Designing a nanobody against a bacterial ATPase

The target is a bacterial ATPase, or possibly one domain of it. Its site combines helices, strands and loops, with many hydrophobic side chains and exposed backbone groups.

Target sequence: MEKIYIIGDIHTVSVFRLSGVEGVVSTADNALSKLEEIIVKRDAGIVLMTNDLAADLQARIREINLSMPSPVVIEIPAIDDTGGFRKSAMNYISEALGISL

Starting nanobody: QVQLQESGGGLVQAGGSLRLSCAASGRIDRKYNMGWFRQAPGTEREFVAAIIRLIDSTYYADSVKGRFTISIDKAKNTVYLQMNSLKPEDTAVYYCAAGRFFNSASSPDYWGQGTQVTVSS

Co-folded model of the target and the binder:
């Protein structure tokens, strides 16, 4: 069983840590470094990453998603960008995978 | 390529149980998930359950929650569907599926041949 990580701002990470997701607080300047640290650990199945932090990393994210056996990187909105409506980590994962619930 | 082989279908009385198995042969990309769909005559194929292989998380259609359990034996590349408290409306052909995406329109990439489950009243 591999882990679910979240890379995001402190508010977003705080929300998701309560549901068994490994939190990684990052800024845009550090987002690539944090993602690569997770990759090197080889224990990630899913990496959730907020859109703002993923914005400049699209080529690397595509490479990870297409070429590596794990993880799957999924972009999600930061908490401040949800307009007060929140989805669980599992709901974001099911949507990204096209699972019709 | 990947081949999926279902077994365990049959006729059962309402309230009964069945366990479906789906053995996968060949090499499966670790990012592929596995699951079950079903199709009754005159209807579209509908999602039943899935397991995300990387994280072992499970998802269920509302109609089967609490009654069906999906599980996986990764060493055998075999996924199971334990079906309890069966109802006549569960009667369908059950299909094992594998792929990155599990929607009824375009994915999964691999399908089994289907196994009939008939639940009599």
């Amino acid at each position: 069983m591999e882990k679910i990580y979240i890379i995001g701002d402190i508010h977003t990470v705080s929300v998701f840590r309560l549901s068994g997701v490994e939190g990684v607080v990052s800024t845009a300047d550090n987002a690539l470094s944090k993602l690569e640290e997770i990759i090197v650990k080889r224990d990630a199945g899913i990496v959730l990453m907020t859109n703002d932090l993923a914005a400049d990393l699209q080529a690397r994210i595509r490479e990870i998603n297409l070429s590596m056996p794990s993880p799957v990187v999924i972009e999600i909105p930061a908490i401040d960008d949800t307009g007060g409506f929140r989805k669980s980590a599992m709901n974001y994962i099911s949507e990204a995978l096209g699972i019709s619930l | 390529q990947v081949q999926l082989q279902e077994s365990g279908g049959g006729l059962v009385q309402a309230g009964g149980s069945l366990r479906l198995s789906c053995a996968a042969s060949g090499r499966i990309d670790r990012k592929y998930n596995m699951g079950w769909f079903r199709q009754a005559p005159g209807t579209e194929r509908e999602f039943v359950a899935a397991i995300i292989r990387l994280i072992d998380s499970t998802y269920y259609a509302d109609s089967v929650k609490g009654r069906f359990t999906i599980s996986i034996d990764k060493a055998k590349n075999t996924v199971y569907l334990q079906m309890n408290s069966l109802k006549p409306e569960d009667t369908a052909v059950y299909y094992c599926a594998a792929g990155r995406f599990f929607n009824s329109a375009s994915s999964p990439d691999y399908w089994g041949q289907g196994t009939q489950v008939t639940v009599s009243s």

Numbering runs sequentially along each chain, without an antibody scheme. All structures and binding effects here are computed estimates, untested by experiment. Swaps are always in the binder, and target residues are marked as such. Each variant is built on the running best, initially the starting nanobody, and replaces it only by improving on it.

Problem: Does K31→L + S57→W make this a weaker binder?

Solution: Yes, much weaker in prediction, with no reliable pose. In CDR1, K31 hydrogen-bonds to the backbone of target I64, N65, M68 and P71, which leucine's side chain cannot do. Tryptophan also adds bulk where CDR2's S57 meets target M90. Either could be responsible.

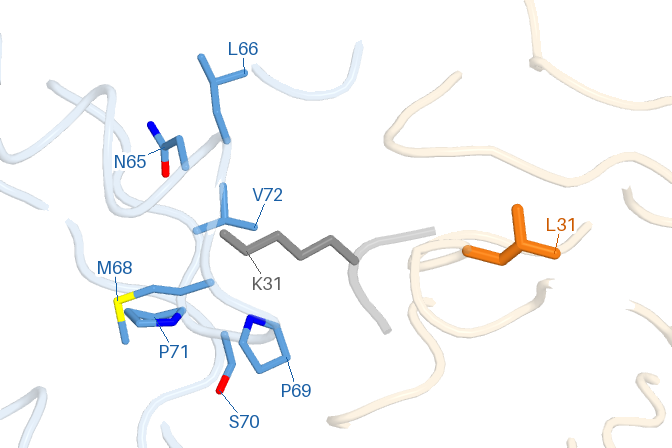
K31→L laid onto the earlier pose near target N65, M68 and P71, with the old side chain gray, the new one orange and target residues blue. Each close-up shows one of several predicted models, with close polar atoms joined by dashes; the text goes by what most predictions agree on, which may be fewer bonds.

Problem: Should I prioritize F101→L + F102→Y?

Solution: No, predicted binding falls. In CDR3, L101 still touches target L97. But where F102 made a backbone hydrogen bond with target L97 and lay against I99, tyrosine sits at target N65 and L66. N103's backbone bond to target G98 also goes, suggesting a displaced loop.

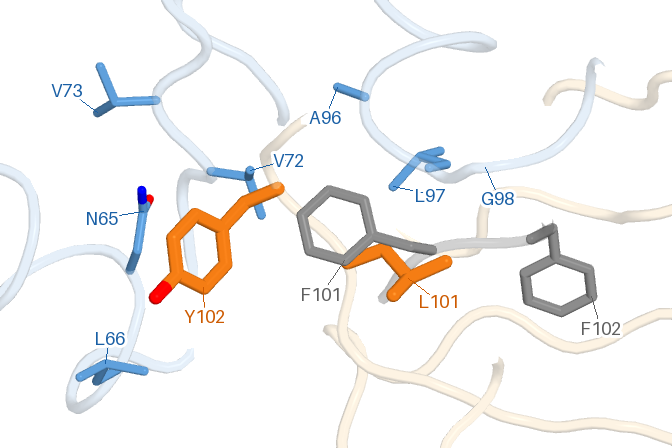
F101→L + F102→Y near target N65, L66 and L97, with the old binder laid onto the new pose.

Problem: Does N33→M + F102→V push affinity up or down?

Solution: Far down, by the prediction, and the pose is uncertain. CDR1's N33 only grazed target L97. Methionine may crowd that spot, or valine may be too short to cover target I99 as F102 did.

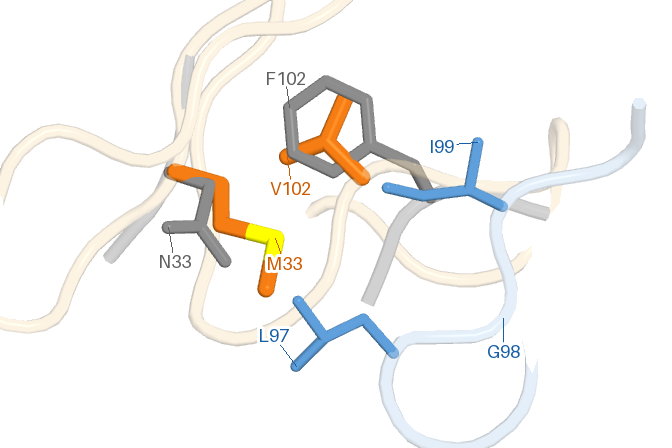
N33→M + F102→V laid onto the earlier pose beside target L97, G98 and I99.

Problem: With F101→K, is binding tightened or loosened?

Solution: Greatly loosened, by the look of the model, which finds no convincing pose. F101 rested on target L97, and a charged side chain probably suits that hydrophobic partner poorly.

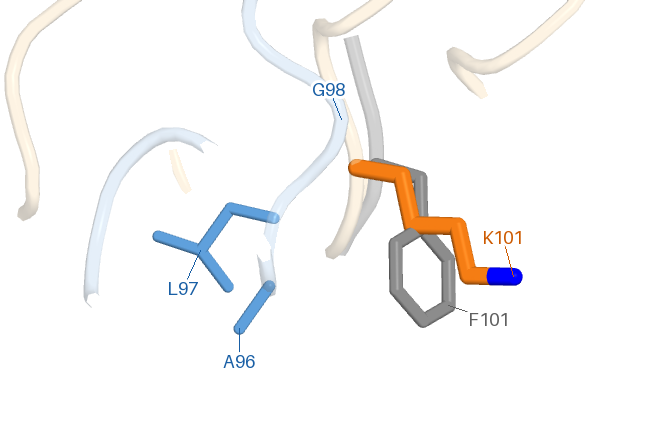
F101→K laid onto the earlier pose beside target A96, L97 and G98.

Problem: Might S57→Y + F102→L weaken the binder?

Solution: Yes, predicted binding drops sharply, leaving no dependable pose. A large ring again replaces the serine beside target M90, while the ring on target I99 is removed. Their effects cannot be separated.

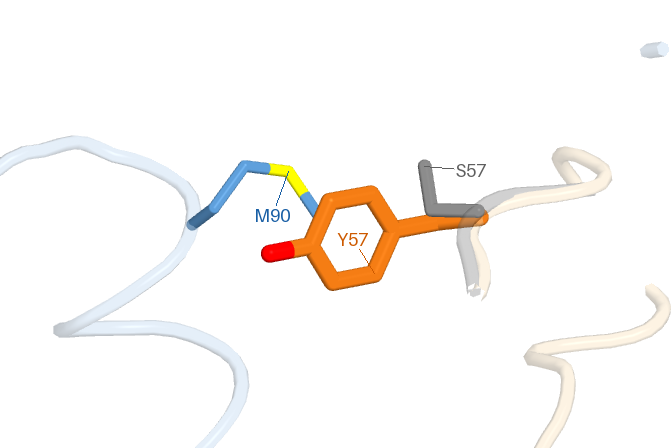
S57→Y laid onto the earlier pose beside target M90.

Problem: Is L54→I worth prioritizing?

Solution: Not on this design: expected binding falls steeply, without a settled pose. CDR2's L54 touched target G45 and S70 and shared a backbone hydrogen bond with target E2. Isoleucine branches closer to the backbone and might disturb this arrangement.

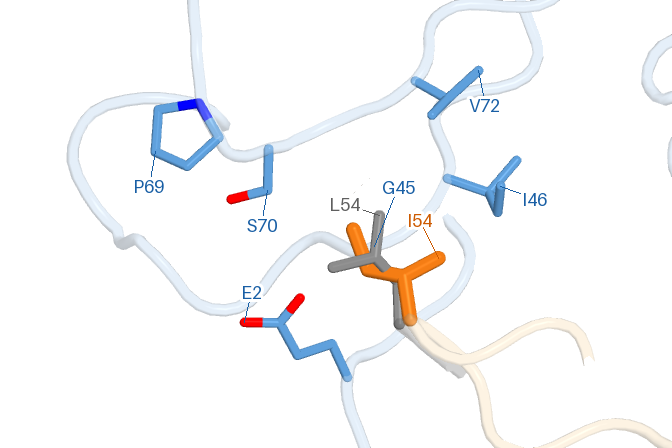
L54→I with target E2, G45, I46 and S70.

Problem: Which way does D56→P + F102→L push affinity?

Solution: Far down in the model, with no trustworthy pose. D56 touched target M1, and proline could restrict CDR2's backbone there. Losing F102's ring against target I99 is another possible cause.

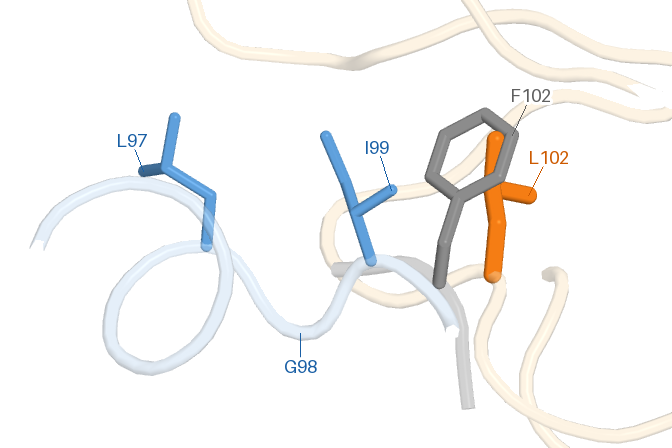
F102→L with target L97, G98 and I99.

Problem: Does A50→V + D56→L tighten or loosen binding?

Solution: Seemingly neither, in prediction. Both CDR2 positions keep their partners, V50 on target I99 and L56 on target M1, while F102 loses touch with target I99. The added hydrophobic bulk brings no evident benefit, and the starting nanobody remains the running best.

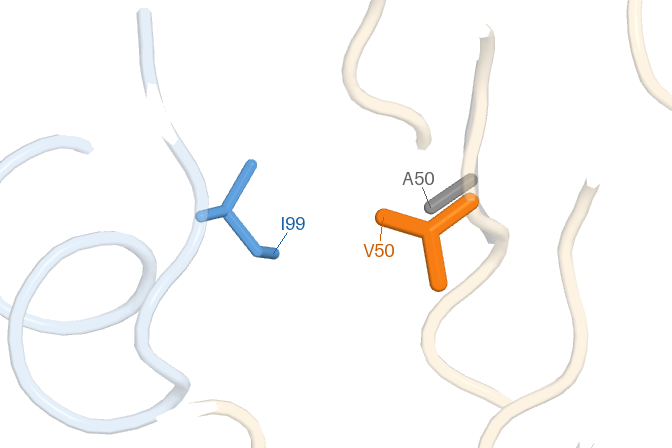
A50→V beside target I99.

Problem: Would Y59→I + D109→A give a weaker binder?

Solution: Not weaker; predicted to be stronger, in fact, and both swaps carry forward. In CDR2, isoleucine gives up tyrosine's contact with target S94 and hydrogen bond to the target M90 backbone, but keeps the hydrophobic trio of target M90, I99 and L101. Position 109 in CDR3 has no lasting contact either way. R100 gains a bond to the target M68 backbone and F101 reaches target V72, while K31 loses several bonds, so the contacts do not clearly explain the gain.

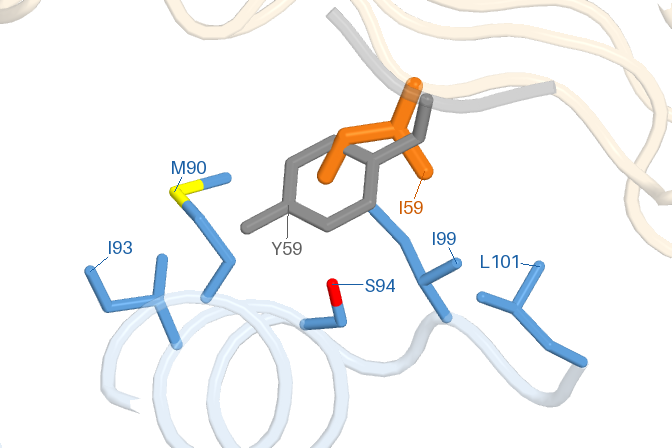
Y59→I among target M90, S94, I99 and L101.

Problem: Should S107→K be a priority?

Solution: Yes, predicted binding rises, and this becomes the running best. CDR3's serine scarcely reached target L66, whereas the longer lysine hydrogen-bonds to its backbone, a plausible source of the gain. K31 also picks up contact with target E2, and L54 with target I46.

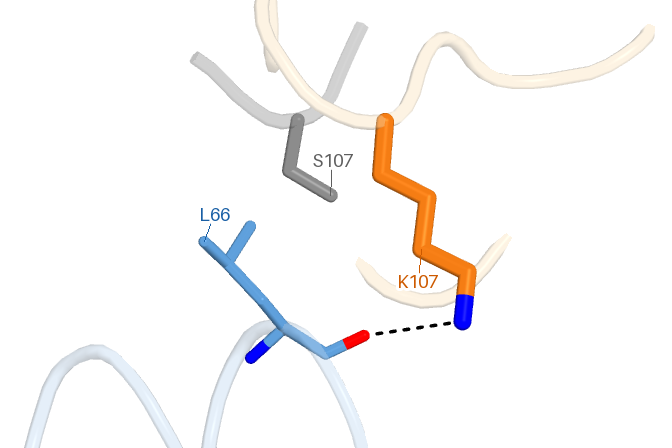
S107→K beside target L66.

Problem: Does L54→I + F101→V move affinity up or down?

Solution: Up, as modeled, and both swaps are kept. I54 retains leucine's contacts with target G45, I46, S70 and V72. Valine touches only target L97, where phenylalanine had also reached target N65, V72 and A96. R30 takes over from K31 in a salt bridge with target E2, and K31 regains bonds to the backbone of target I64 and N65. Since L54→I alone fared badly earlier, its effect apparently depends on the residues around it.

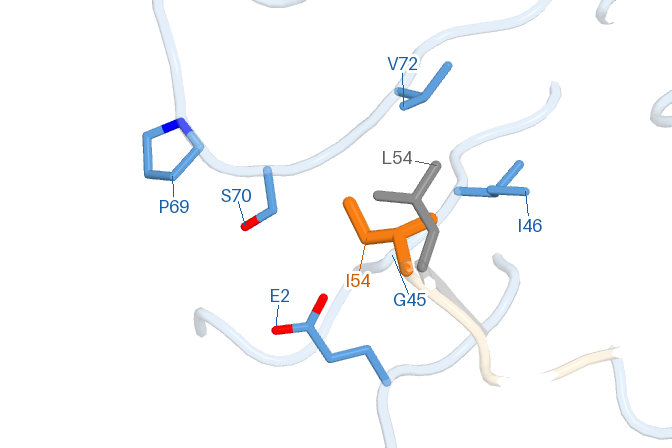
L54→I among target G45, I46, S70 and V72.

Problem: With F102→Q + N103→P, is binding tighter or looser?

Solution: Much looser, the model suggests. Glutamine moves to target N65, abandoning F102's backbone bond with target L97 and contact with I99. Proline loses N103's contact with target G98. A polar side chain beside a rigid one may unseat this part of CDR3.

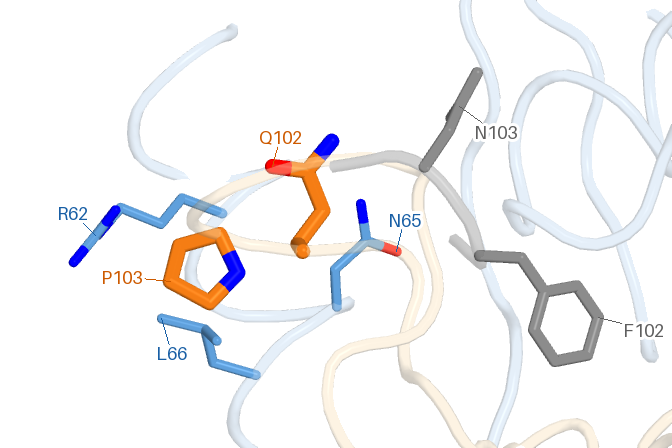
F102→Q + N103→P near target R62, N65 and L66, with the old binder laid onto the new pose.

Problem: Is the binder weaker with A50→M + R100→F?

Solution: Yes, far weaker in prediction. Methionine presses on target I99, which alanine only brushed. Phenylalanine lies against target N65 and V72 but loses arginine's hydrogen bond to the target N65 backbone. That loss, or crowding at position 50, may outweigh the added contact.

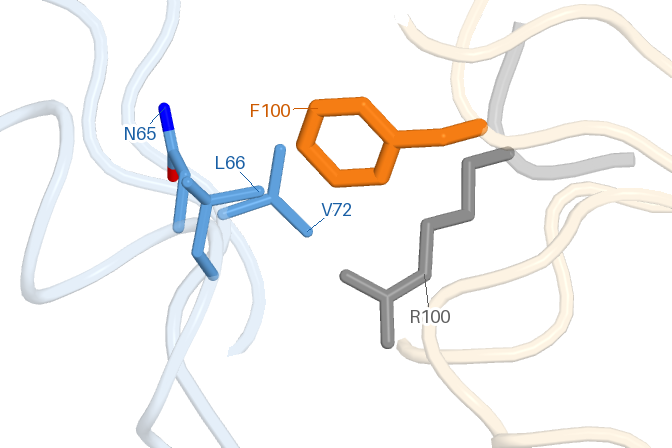
R100→F near target N65, L66 and V72.

Problem: Should I put R30→N + N103→I near the top of my list?

Solution: No, computed binding falls a long way. Short, neutral asparagine loses R30's salt bridge with target E2 and hydrogen bond to S70. Position 103 shifts from target G98 to N65, and F102 leaves target L97 and I99. Both CDR1 and CDR3 lose contacts.

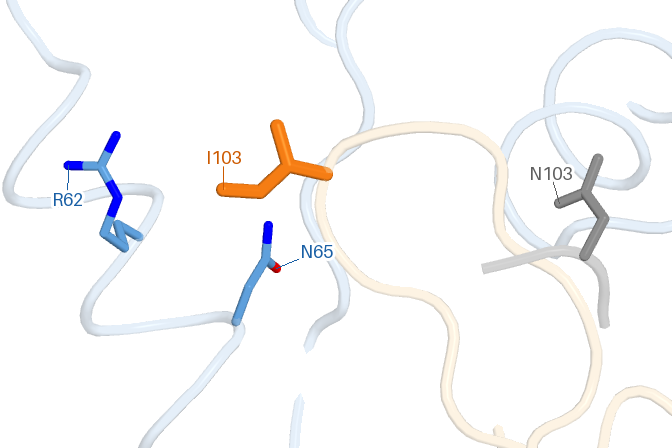
N103→I near target R62 and N65, with the old binder laid onto the new pose.

Problem: Does I52→L + V101→R raise or lower affinity?

Solution: It lowers predicted affinity greatly. CDR2's position 52 and CDR3's position 101 both still touch target L97, and arginine adds a bond to the target A96 backbone. Charge beside a hydrophobic residue may be costly, but the contacts show no loss.

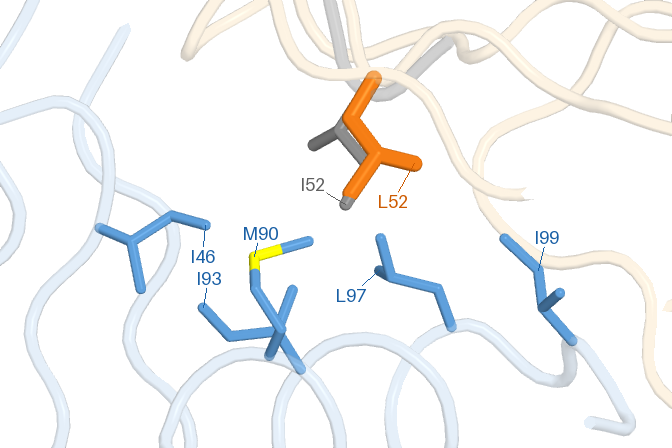
I52→L among target I46, M90, I93, L97 and I99.

Problem: Is binding tightened or loosened by N33→S + K107→Y?

Solution: Considerably loosened, by the look of the model. Serine sits closer against target L97. Lysine by now only skims target L66, and tyrosine instead skims target G98. F102 and N103 lose their hold on target L97, G98 and I99, which probably matters more.

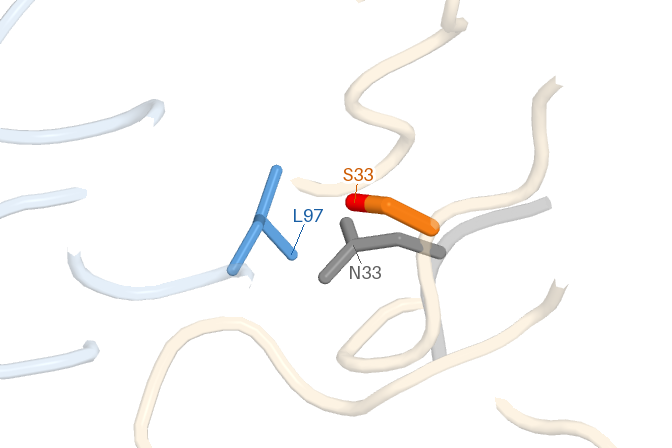
N33→S beside target L97.

Problem: Would I52→L + V101→L leave a weaker binder?

Solution: Yes, a much weaker one is predicted. Both positions stay on target L97, so the contacts offer no explanation. This drop comes without added charge, casting suspicion on the shape of leucine at 52, though that swap is never tried alone.

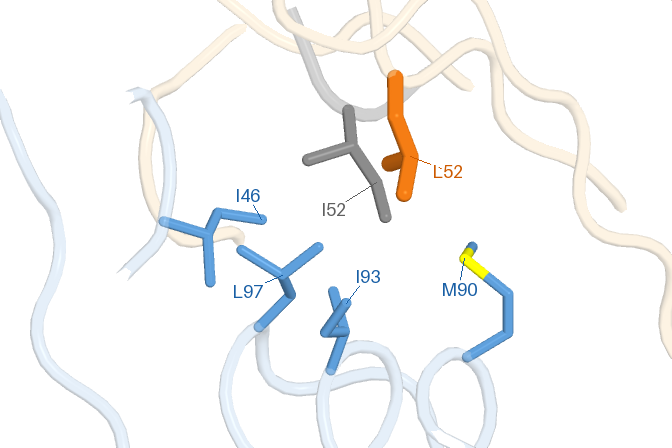
I52→L among target I46, M90, I93 and L97.

The best design overall carries L54→I + Y59→I + F101→V + S107→K + D109→A. It has a confidently modeled interface and is predicted to bind far better than the start.

Final nanobody: QVQLQESGGGLVQAGGSLRLSCAASGRIDRKYNMGWFRQAPGTEREFVAAIIRIIDSTIYADSVKGRFTISIDKAKNTVYLQMNSLKPEDTAVYYCAAGRVFNSASKPAYWGQGTQVTVSS

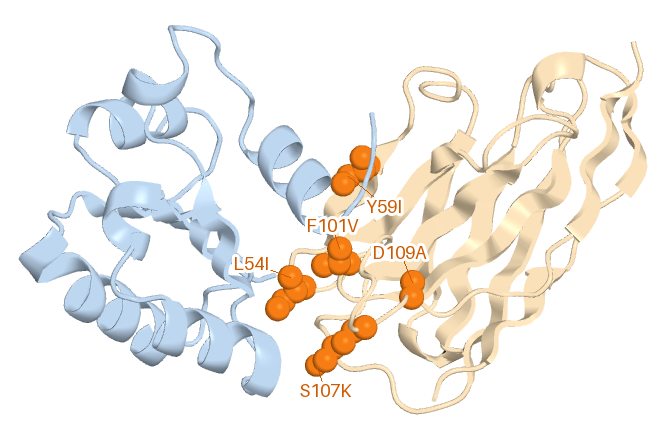
The final complex, with the target pale blue, the binder pale orange and side chains that differ from the start as orange spheres.

Against this target, the predictions favor long, positive side chains at the polar spots: R30 for target E2, K31 for the backbone of target I64, N65, M68 and P71, and R100 for the backbone of target N65. Lysine is also favored at 107, although its bond to target L66 does not persist.

Elsewhere they favor closely fitting hydrophobic residues: I52 and V101 on target L97, I54 and I55 around target G45 and I46, I59 by target M90 and L101, and framework F47 on target I99 and L101. F102 and N103 hold CDR3 along target L97 to I99, and every variant replacing either fares worse.

The predictions argue against charge at 101, large rings at 57, leucine at 52, and removing the positive residues at 30, 31 and 100. Most of this evidence comes from paired swaps, so the individual preferences remain tentative.